The binder covers a face of the small ribosomal subunit protein bS6 from an unclassified Ignavibacteriota bacterium. This surface is made of several strands, a neighboring loop and a helix near the end of the chain, and it mixes nonpolar side chains with charged ones.

Target sequence: MAERRRYETTLIINAALEDQEIDAVVSKVTKYIEDNGGEVENIKNAGRRRLAYPINKKYNGCYVHIQFLASSEFQTIYNKFLILEDTILRHLNLDLPDAMIEYRKQRDLEAGKVSTEKVEEKS

The starting design is a helical minibinder of 93 residues that meets the target through its first helix, the loop after it and its third helix.

Starting sequence: MSEEEIIEKILEEFKKFMEKYVDKFFEQEEDIVDEKSEEYIIELAFDFQKDLIDEYLYFTMLKAGGVSPEQVKEIFKRGREIFRELLRERLRQ

Modelled complex:
């Protein structure tokens, strides 16, 4: 059995799509992960955000984060799959340290909320 | 160990994590380098992953312990500058 690592994909999806259409895009991606031996652990829709700079003349995107287990071999075909999806403006795949994943689990259990908020504090 | 030594340890660990991140960012955004300005690419990389960047900085501060509220603000400022500098270095290769 190939060794699996934890990854997080950030998708920036065309914000002009309706919520059901965005959900369909996310489902297509998660199905692709699972069809190729991956395991989706968490999906976080961080919502529509104004982009710092436009992407393909679009000023807003919908950010979705997908945490999953997969082999490193999957990453090449996964990146090609994501590039071909016209509704995905940009994507980024990162492998994350296991300690960060455990930190997220403990924080979410204690707070009972999604960890999308900024950590900045006023001095 | 001095307060500055604690801050330097946190920022060094953060930089090592961000070096891997920057490598992955450019591996996946290879075609954008020729199409967009340096400022656009830096802001895209920062905007694209800012929640993760801030989360990792906060995580490393908790591991180190002994970080005052004033130091938290300084570490976020310096950490974000480290990320921008790593991106600039990669763009100039």
């Amino acid at each position: 059995m190939a060794e699996r690592r934890r990854y997080e994909t950030t998708l920036i999806i065309n914000a002009a799509l309706e919520d059901q259409e965005i959900d369909a895009v996310v489902s297509k991606v998660t199905k692709y992960i699972e069809d190729n031996g991956g395991e989706v652990e968490n999906i976080k829709n961080a919502g529509r955000r104004r982009l710092a700079y436009p992407i393909n003349k679009k000023y807003n995107g919908c950010y979705v984060h997908i945490q999953f287990l997969a082999s490193s071999e999957f990453q090449t075909i996964y990146n090609k799959f994501l590039i071909l999806e016209d509704t995905i403006l940009r994507h980024l795949n990162l492998d994350l340290p296991d300690a960060m994943i455990e930190y997220r689990k403990q924080r979410d259990l204690e707070a009972g909320k999604v960890s999308t908020e900024k950590v900045e504090e006023k001095s | 160990m001095s307060e500055e030594e604690i801050i330097e340890k946190i920022l060094e660990e953060f930089k090592k994590f961000m070096e891997k991140y920057v490598d992955k960012f450019f591996e996946q955004e290879e075609d954008i380098v020729d199409e967009k300005s340096e400022e656009y690419i830096i802001e895209l990389a920062f905007d694209f992953q800012k929640d993760l960047i801030d989360e990792y900085l906060y995580f490393t501060m908790l591991k180190a312990g002994g970080v005052s509220p004033e130091q938290v603000k300084e570490i976020f400022k310096r950490g974000r500058e480290i990320f921008r500098e790593l991106l600039r270095e990669r763009l100039r290769q």

All structures here are models, and the effects on binding are estimates drawn from them that no experiment has tested. Each variant makes one mutation in the binder and is compared with the best design so far.

## Tyrosine 21 to asparagine

What does Y21->N do in the binder's first helix? Predicted binding is improved. The tyrosine lies against target L92 and L94, while the smaller asparagine reaches only L94. Elsewhere, binder D51 gains a hydrogen bond to target H65. Losing a nonpolar contact does not itself explain the gain, though removing the ring may let the binder settle differently. The mutation is carried forward.

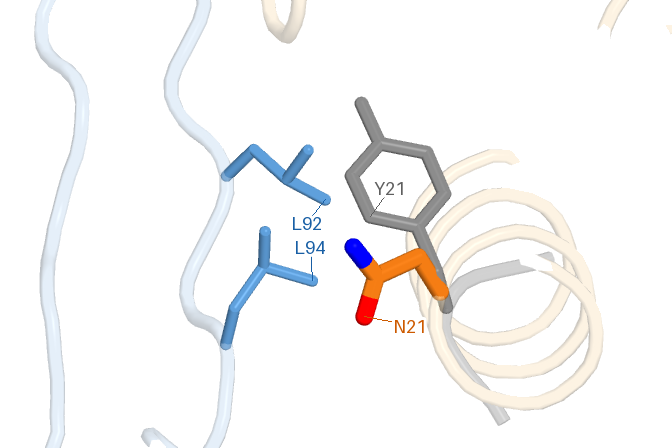
Y21->N beside target L92 and L94, with the old side chain in gray, the new one in orange and target residues in blue. Only one of the repeated predictions is pictured each time, with dashes for its possible hydrogen bonds; the text follows the consensus of the predictions, so the two can differ.

## Glutamine 28 to histidine

How does Q28->H fare farther along that helix? The variant is predicted to bind more weakly. Glutamine rests on target L92 and N93 and hydrogen bonds to the N93 backbone. Histidine moves over to target R90 and H91, bonding to both the backbone and the side chain of H91. These new bonds apparently do not repay the loss of the original ones, which include binder D51's bond to target H65. Q28 stays.

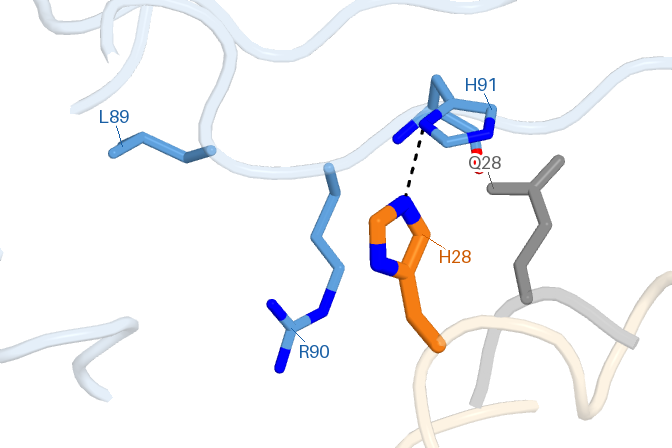
Q28->H near target L89, R90 and H91, with the old binder laid onto the new pose.

## Tyrosine 40 to phenylalanine

What happens when Y40->F removes a hydroxyl from the third helix? The variant ranks lower. Both rings sit against target Y53, so the contacts offer no clear explanation. In the starting model Y40 also hydrogen bonds to the backbone of target P54, which hints at a use for the hydroxyl, but that bond is not seen in the best design so far. Tyrosine is retained.

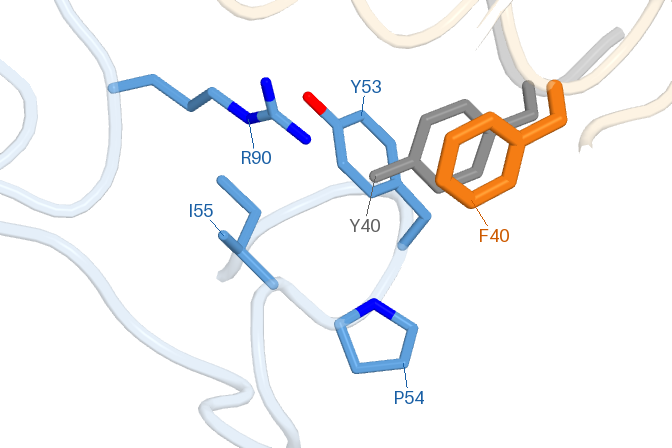
Y40->F with target Y53, P54, I55 and R90.

## Glutamate 39 to isoleucine

Next door, what is the effect of E39->I? Predicted binding is reduced. Glutamate both leans on target Y53 and hydrogen bonds to it. Isoleucine cannot form that bond and only grazes the ring, so it probably gives up a polar contact for little nonpolar contact in return. Binder Q28 also loses its bond to the target N93 backbone. E39 remains.

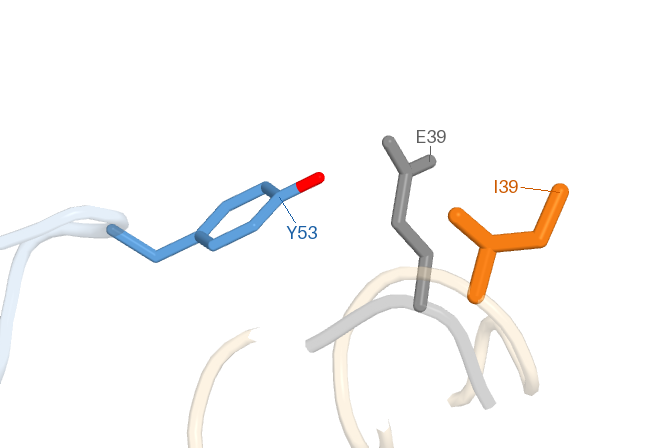
E39->I beside target Y53.

## Glutamate 29 to leucine

In the loop after the first helix, how does E29->L perform? It is predicted to destabilize the complex. Glutamate forms a salt bridge with target R90, whereas leucine finds no lasting contact with the target. The likely cost is that an interaction disappears and nothing takes its place. The mutation is dropped.

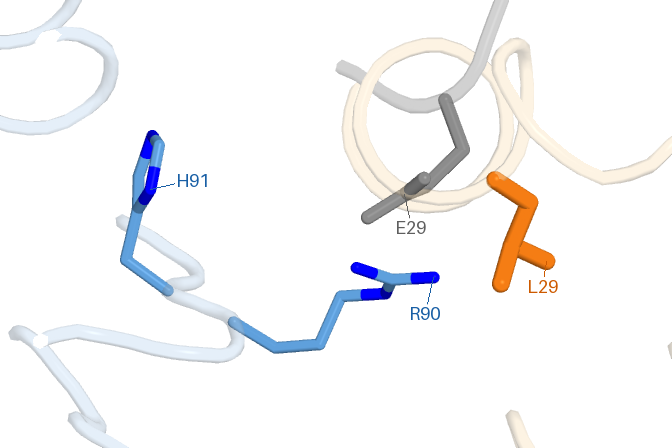
E29->L near target R90 and H91.

## Aspartate 47 to glutamate

What follows from D47->E, which lengthens an acidic side chain in the third helix? This variant ranks lower. Aspartate hydrogen bonds to the backbone of target A52, and glutamate bonds to target Y63 instead. The charge is the same, so the extra length may be awkward here, although the exchange of partners does not establish a cause. D47 is kept.

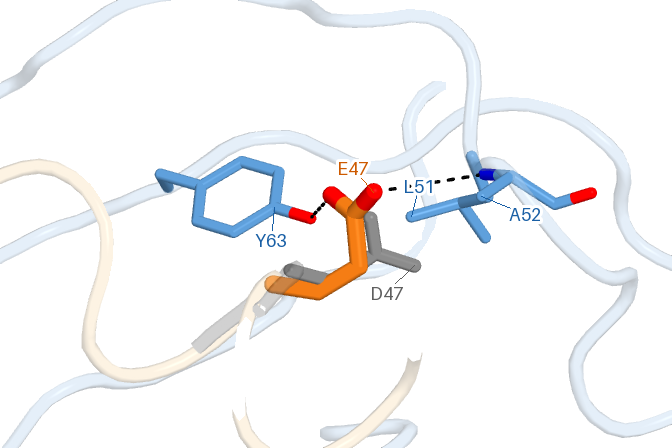
D47->E with target L51, A52 and Y63.

## Tyrosine 58 to arginine

Later in the third helix, what does Y58->R bring? Predicted binding is essentially unchanged. Tyrosine and arginine each only brush target Y103. A position so loosely engaged can plausibly accept very different chemistry. The best design so far keeps Y58.

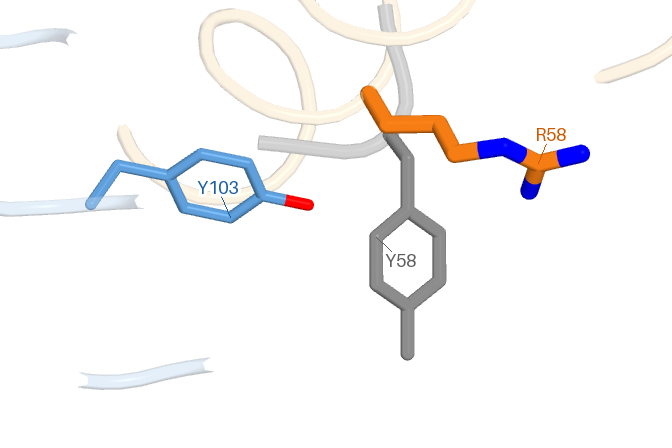
Y58->R near target Y103.

## Leucine 52 to arginine

How does the complex respond to L52->R in the middle of that helix? The variant is predicted to bind much more weakly. Leucine makes light contact with target E8, L94, L96 and R104. Arginine presses against L94 and forms a salt bridge and a backbone hydrogen bond with E8, but it also brings its positive charge close to R104. Repulsion, along with the cost of fitting a long charged group into a partly nonpolar site, probably outweighs the new bonds. L52 stays.

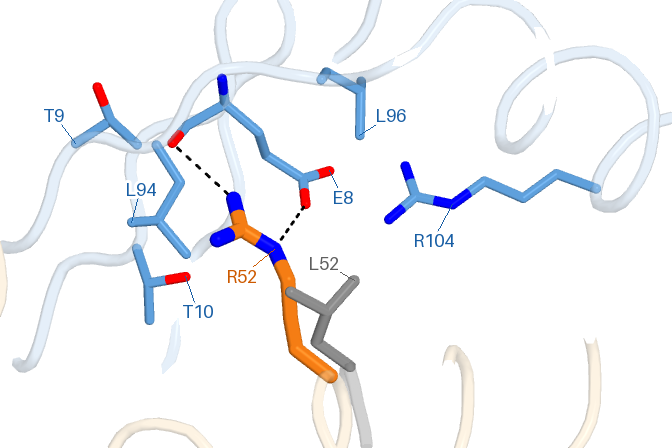
L52->R among target E8, T9, T10, L94, L96 and R104.

## Glutamate 39 to leucine

Back at binder position 39, what comes of E39->L? Predicted binding is reduced. Like isoleucine, leucine loses the hydrogen bond to target Y53 and scarcely reaches the ring. In both variants, binder Q28 also shifts from target N93 toward R90 and H91. Together they suggest that glutamate's bond to Y53 helps hold the pose, and E39 is retained.

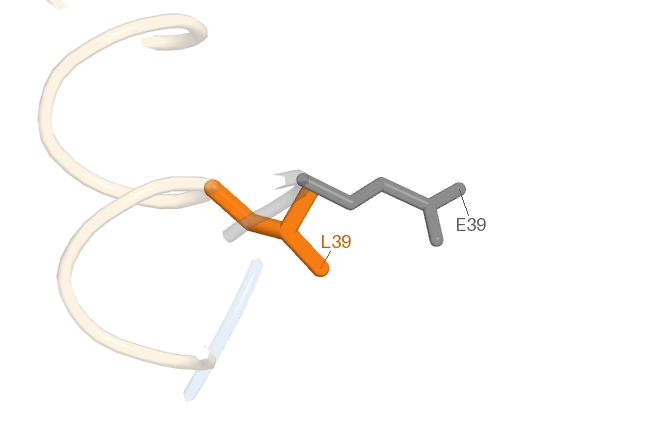
E39->L with the old binder laid onto the new pose and no target residue close enough to be drawn.

## Phenylalanine 48 to isoleucine

Where the third helix crosses the target's strands, what does F48->I do? Predicted binding is greatly improved. Phenylalanine and isoleucine touch the same target residues, T10, I12, R90, H91 and L92, so a change of partners cannot account for the result. A reasonable inference is that the smaller, branched side chain fits this patch with less crowding while staying nonpolar. I48 joins N21 in the best design so far.

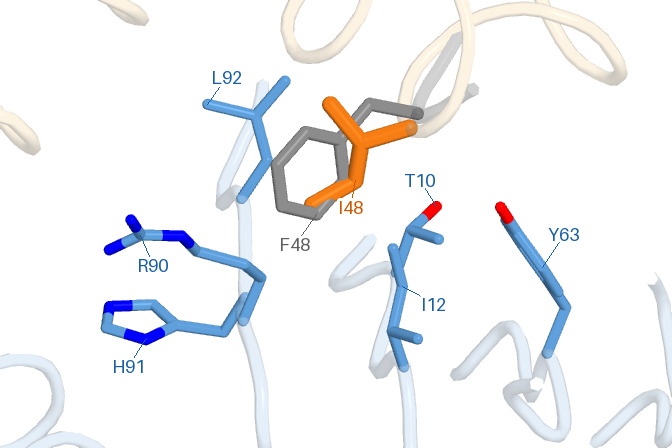
F48->I among target T10, I12, Y63, R90, H91 and L92.

## Glutamate 55 to arginine

What is the result of reversing a charge in the third helix with E55->R? The variant ranks far lower. Glutamate lies along target M100 and Y103 and forms salt bridges with R104 and R107. Arginine gives up all of these and pairs with target E8. That new bridge seems a poor substitute for an acid matched to the positive face of the target's helix. E55 is kept.

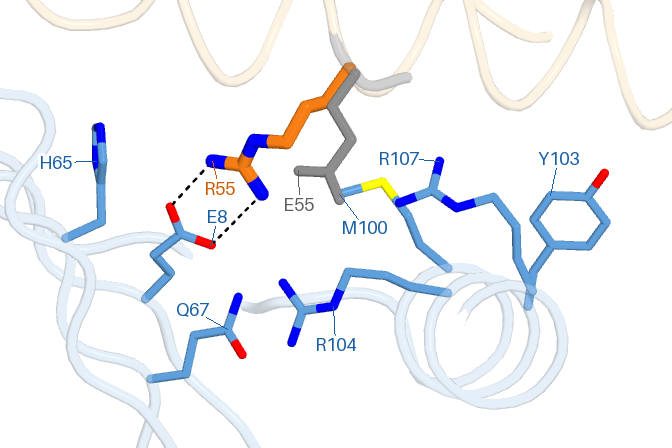
E55->R with target E8, H65, Q67, M100, Y103, R104 and R107.

## Leucine 62 to histidine

Toward the end of the third helix, how does L62->H compare? Predicted binding stays about the same. Leucine just skims target Y103, while histidine settles against it. Meanwhile, binder Q49 and L52 lose contact with target L94 and M100, respectively. The gains and losses may cancel, or this edge of the interface may matter little. L62 remains.

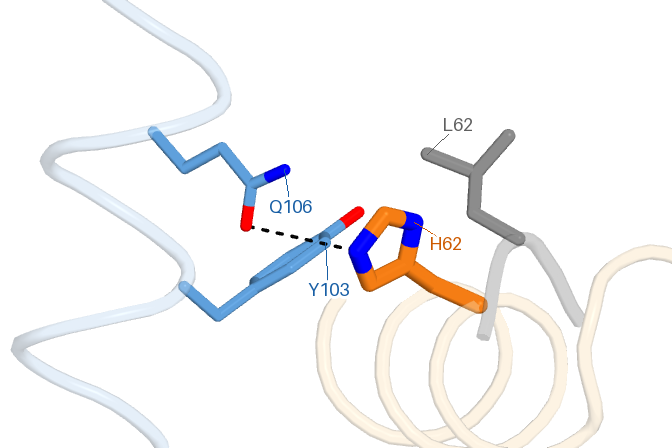
L62->H beside target Y103 and Q106.

## Aspartate 47 to serine

What happens when D47->S shortens the side chain at binder position 47? The variant ranks about level with the best design so far. Serine loses the bond to the target A52 backbone and makes only faint contact with Y63. That bond therefore looks dispensable, and glutamate's earlier penalty more likely reflects its length or placement. D47 stays.

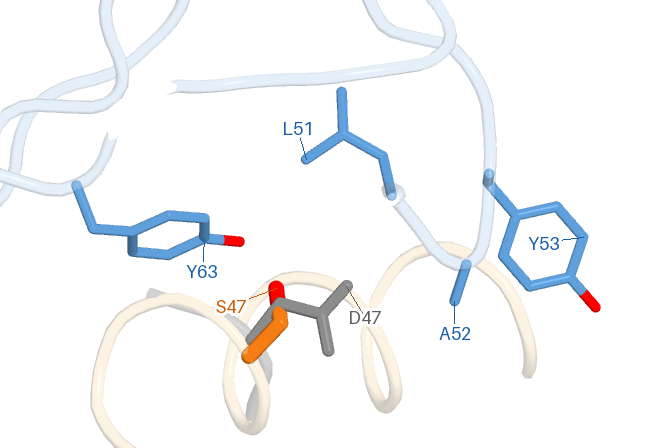
D47->S with target L51, A52, Y53 and Y63.

## Glutamate 29 to histidine

Returning to the binder's loop, what does E29->H do? It is predicted to stabilize the complex. Histidine gives up the salt bridge to target R90 but still lies against that residue, and it adds contact with L92 and a hydrogen bond to the H91 backbone. Leucine lost the same bridge and gained nothing here, so the difference appears to lie in what replaces it. H29 is carried forward with N21 and I48.

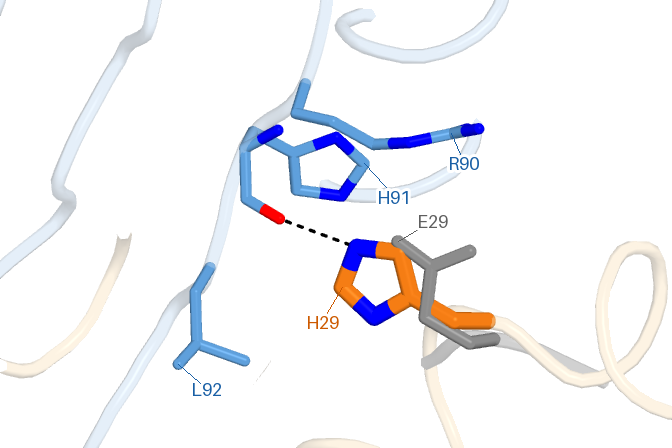
E29->H with target R90, H91 and L92.

## Leucine 62 to histidine, with H29 present

How does L62->H fare in this updated binder? Predicted binding is again about unchanged. Histidine once more makes fuller contact with target Y103 than leucine does, while other contacts slip, including binder E39's hydrogen bond to target Y53. Closer contact at position 62 thus brings no net predicted benefit in either background, and leucine is kept.

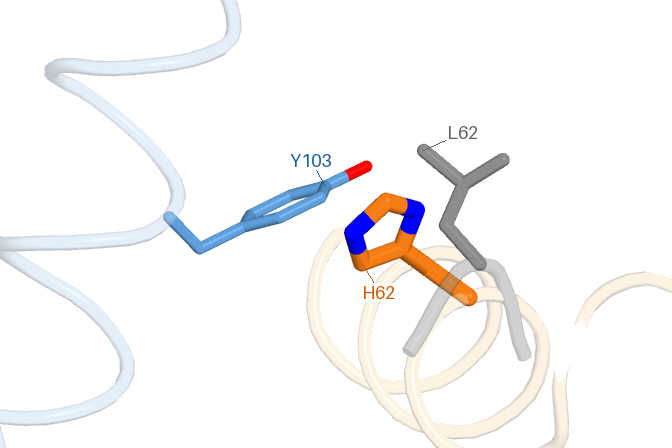
L62->H beside target Y103.

## Glutamate 55 to tyrosine

What does E55->Y do opposite the target's helix? The variant is predicted to bind far more weakly. Tyrosine preserves the contacts with target M100 and Y103 but cannot form the salt bridges to R104 and R107. Both replacements tried here lose those bridges, and this one does so without adding a positive charge, which points to the acid itself as the important feature. E55 stays.

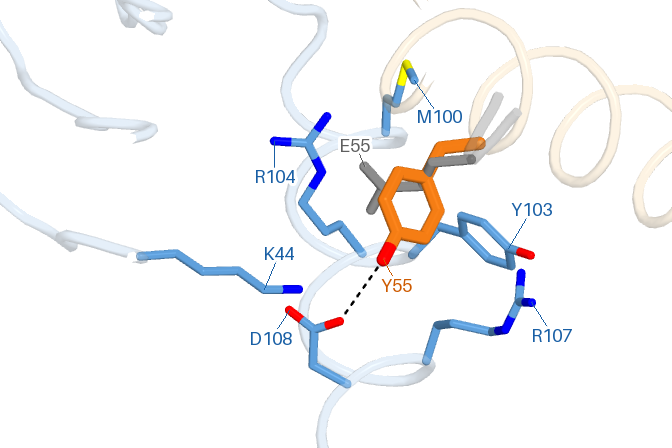
E55->Y with target K44, M100, Y103, R104, R107 and D108.

## What the target favors

The best design overall carries Y21->N, E29->H and F48->I. It ranks far above the starting design, and its interface is modeled with confidence.

Final sequence: MSEEEIIEKILEEFKKFMEKNVDKFFEQHEDIVDEKSEEYIIELAFDIQKDLIDEYLYFTMLKAGGVSPEQVKEIFKRGREIFRELLRERLRQ

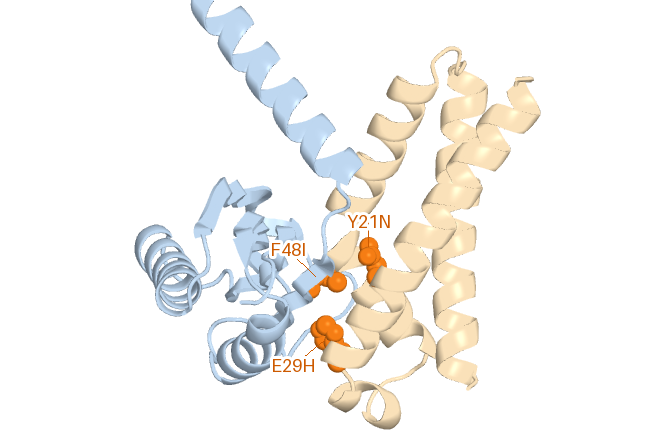
The whole final complex, with the target in pale blue, the binder in pale orange and the side chains that differ from the start as orange spheres.

The predictions favor a compact nonpolar side chain at binder position 48, where isoleucine fits over target T10, I12 and L92, and an acid at position 55 to pair with target R104 and R107. Between them, leucine at 52 is strongly preferred to arginine. Binder F17, F25, Y56 and F59 supply further nonpolar contact, though no variant tests them.

Around the target strand running from R90 to L94, the models prefer asparagine at binder position 21, glutamine at 28 and histidine at 29, with the last two bonding to the target's backbone. Beside target Y53, they favor glutamate at 39 and tyrosine at 40. Position 47 accepts the short aspartate or serine but not the longer glutamate, while 58 and 62 tolerate the changes tried.

The predictions argue against placing a positive charge near target R104 and R107, and against replacing a bonded polar residue with a nonpolar one that hardly reaches the target. A new salt bridge or hydrogen bond is no guarantee of tighter predicted binding, since it must be weighed against the contacts it displaces.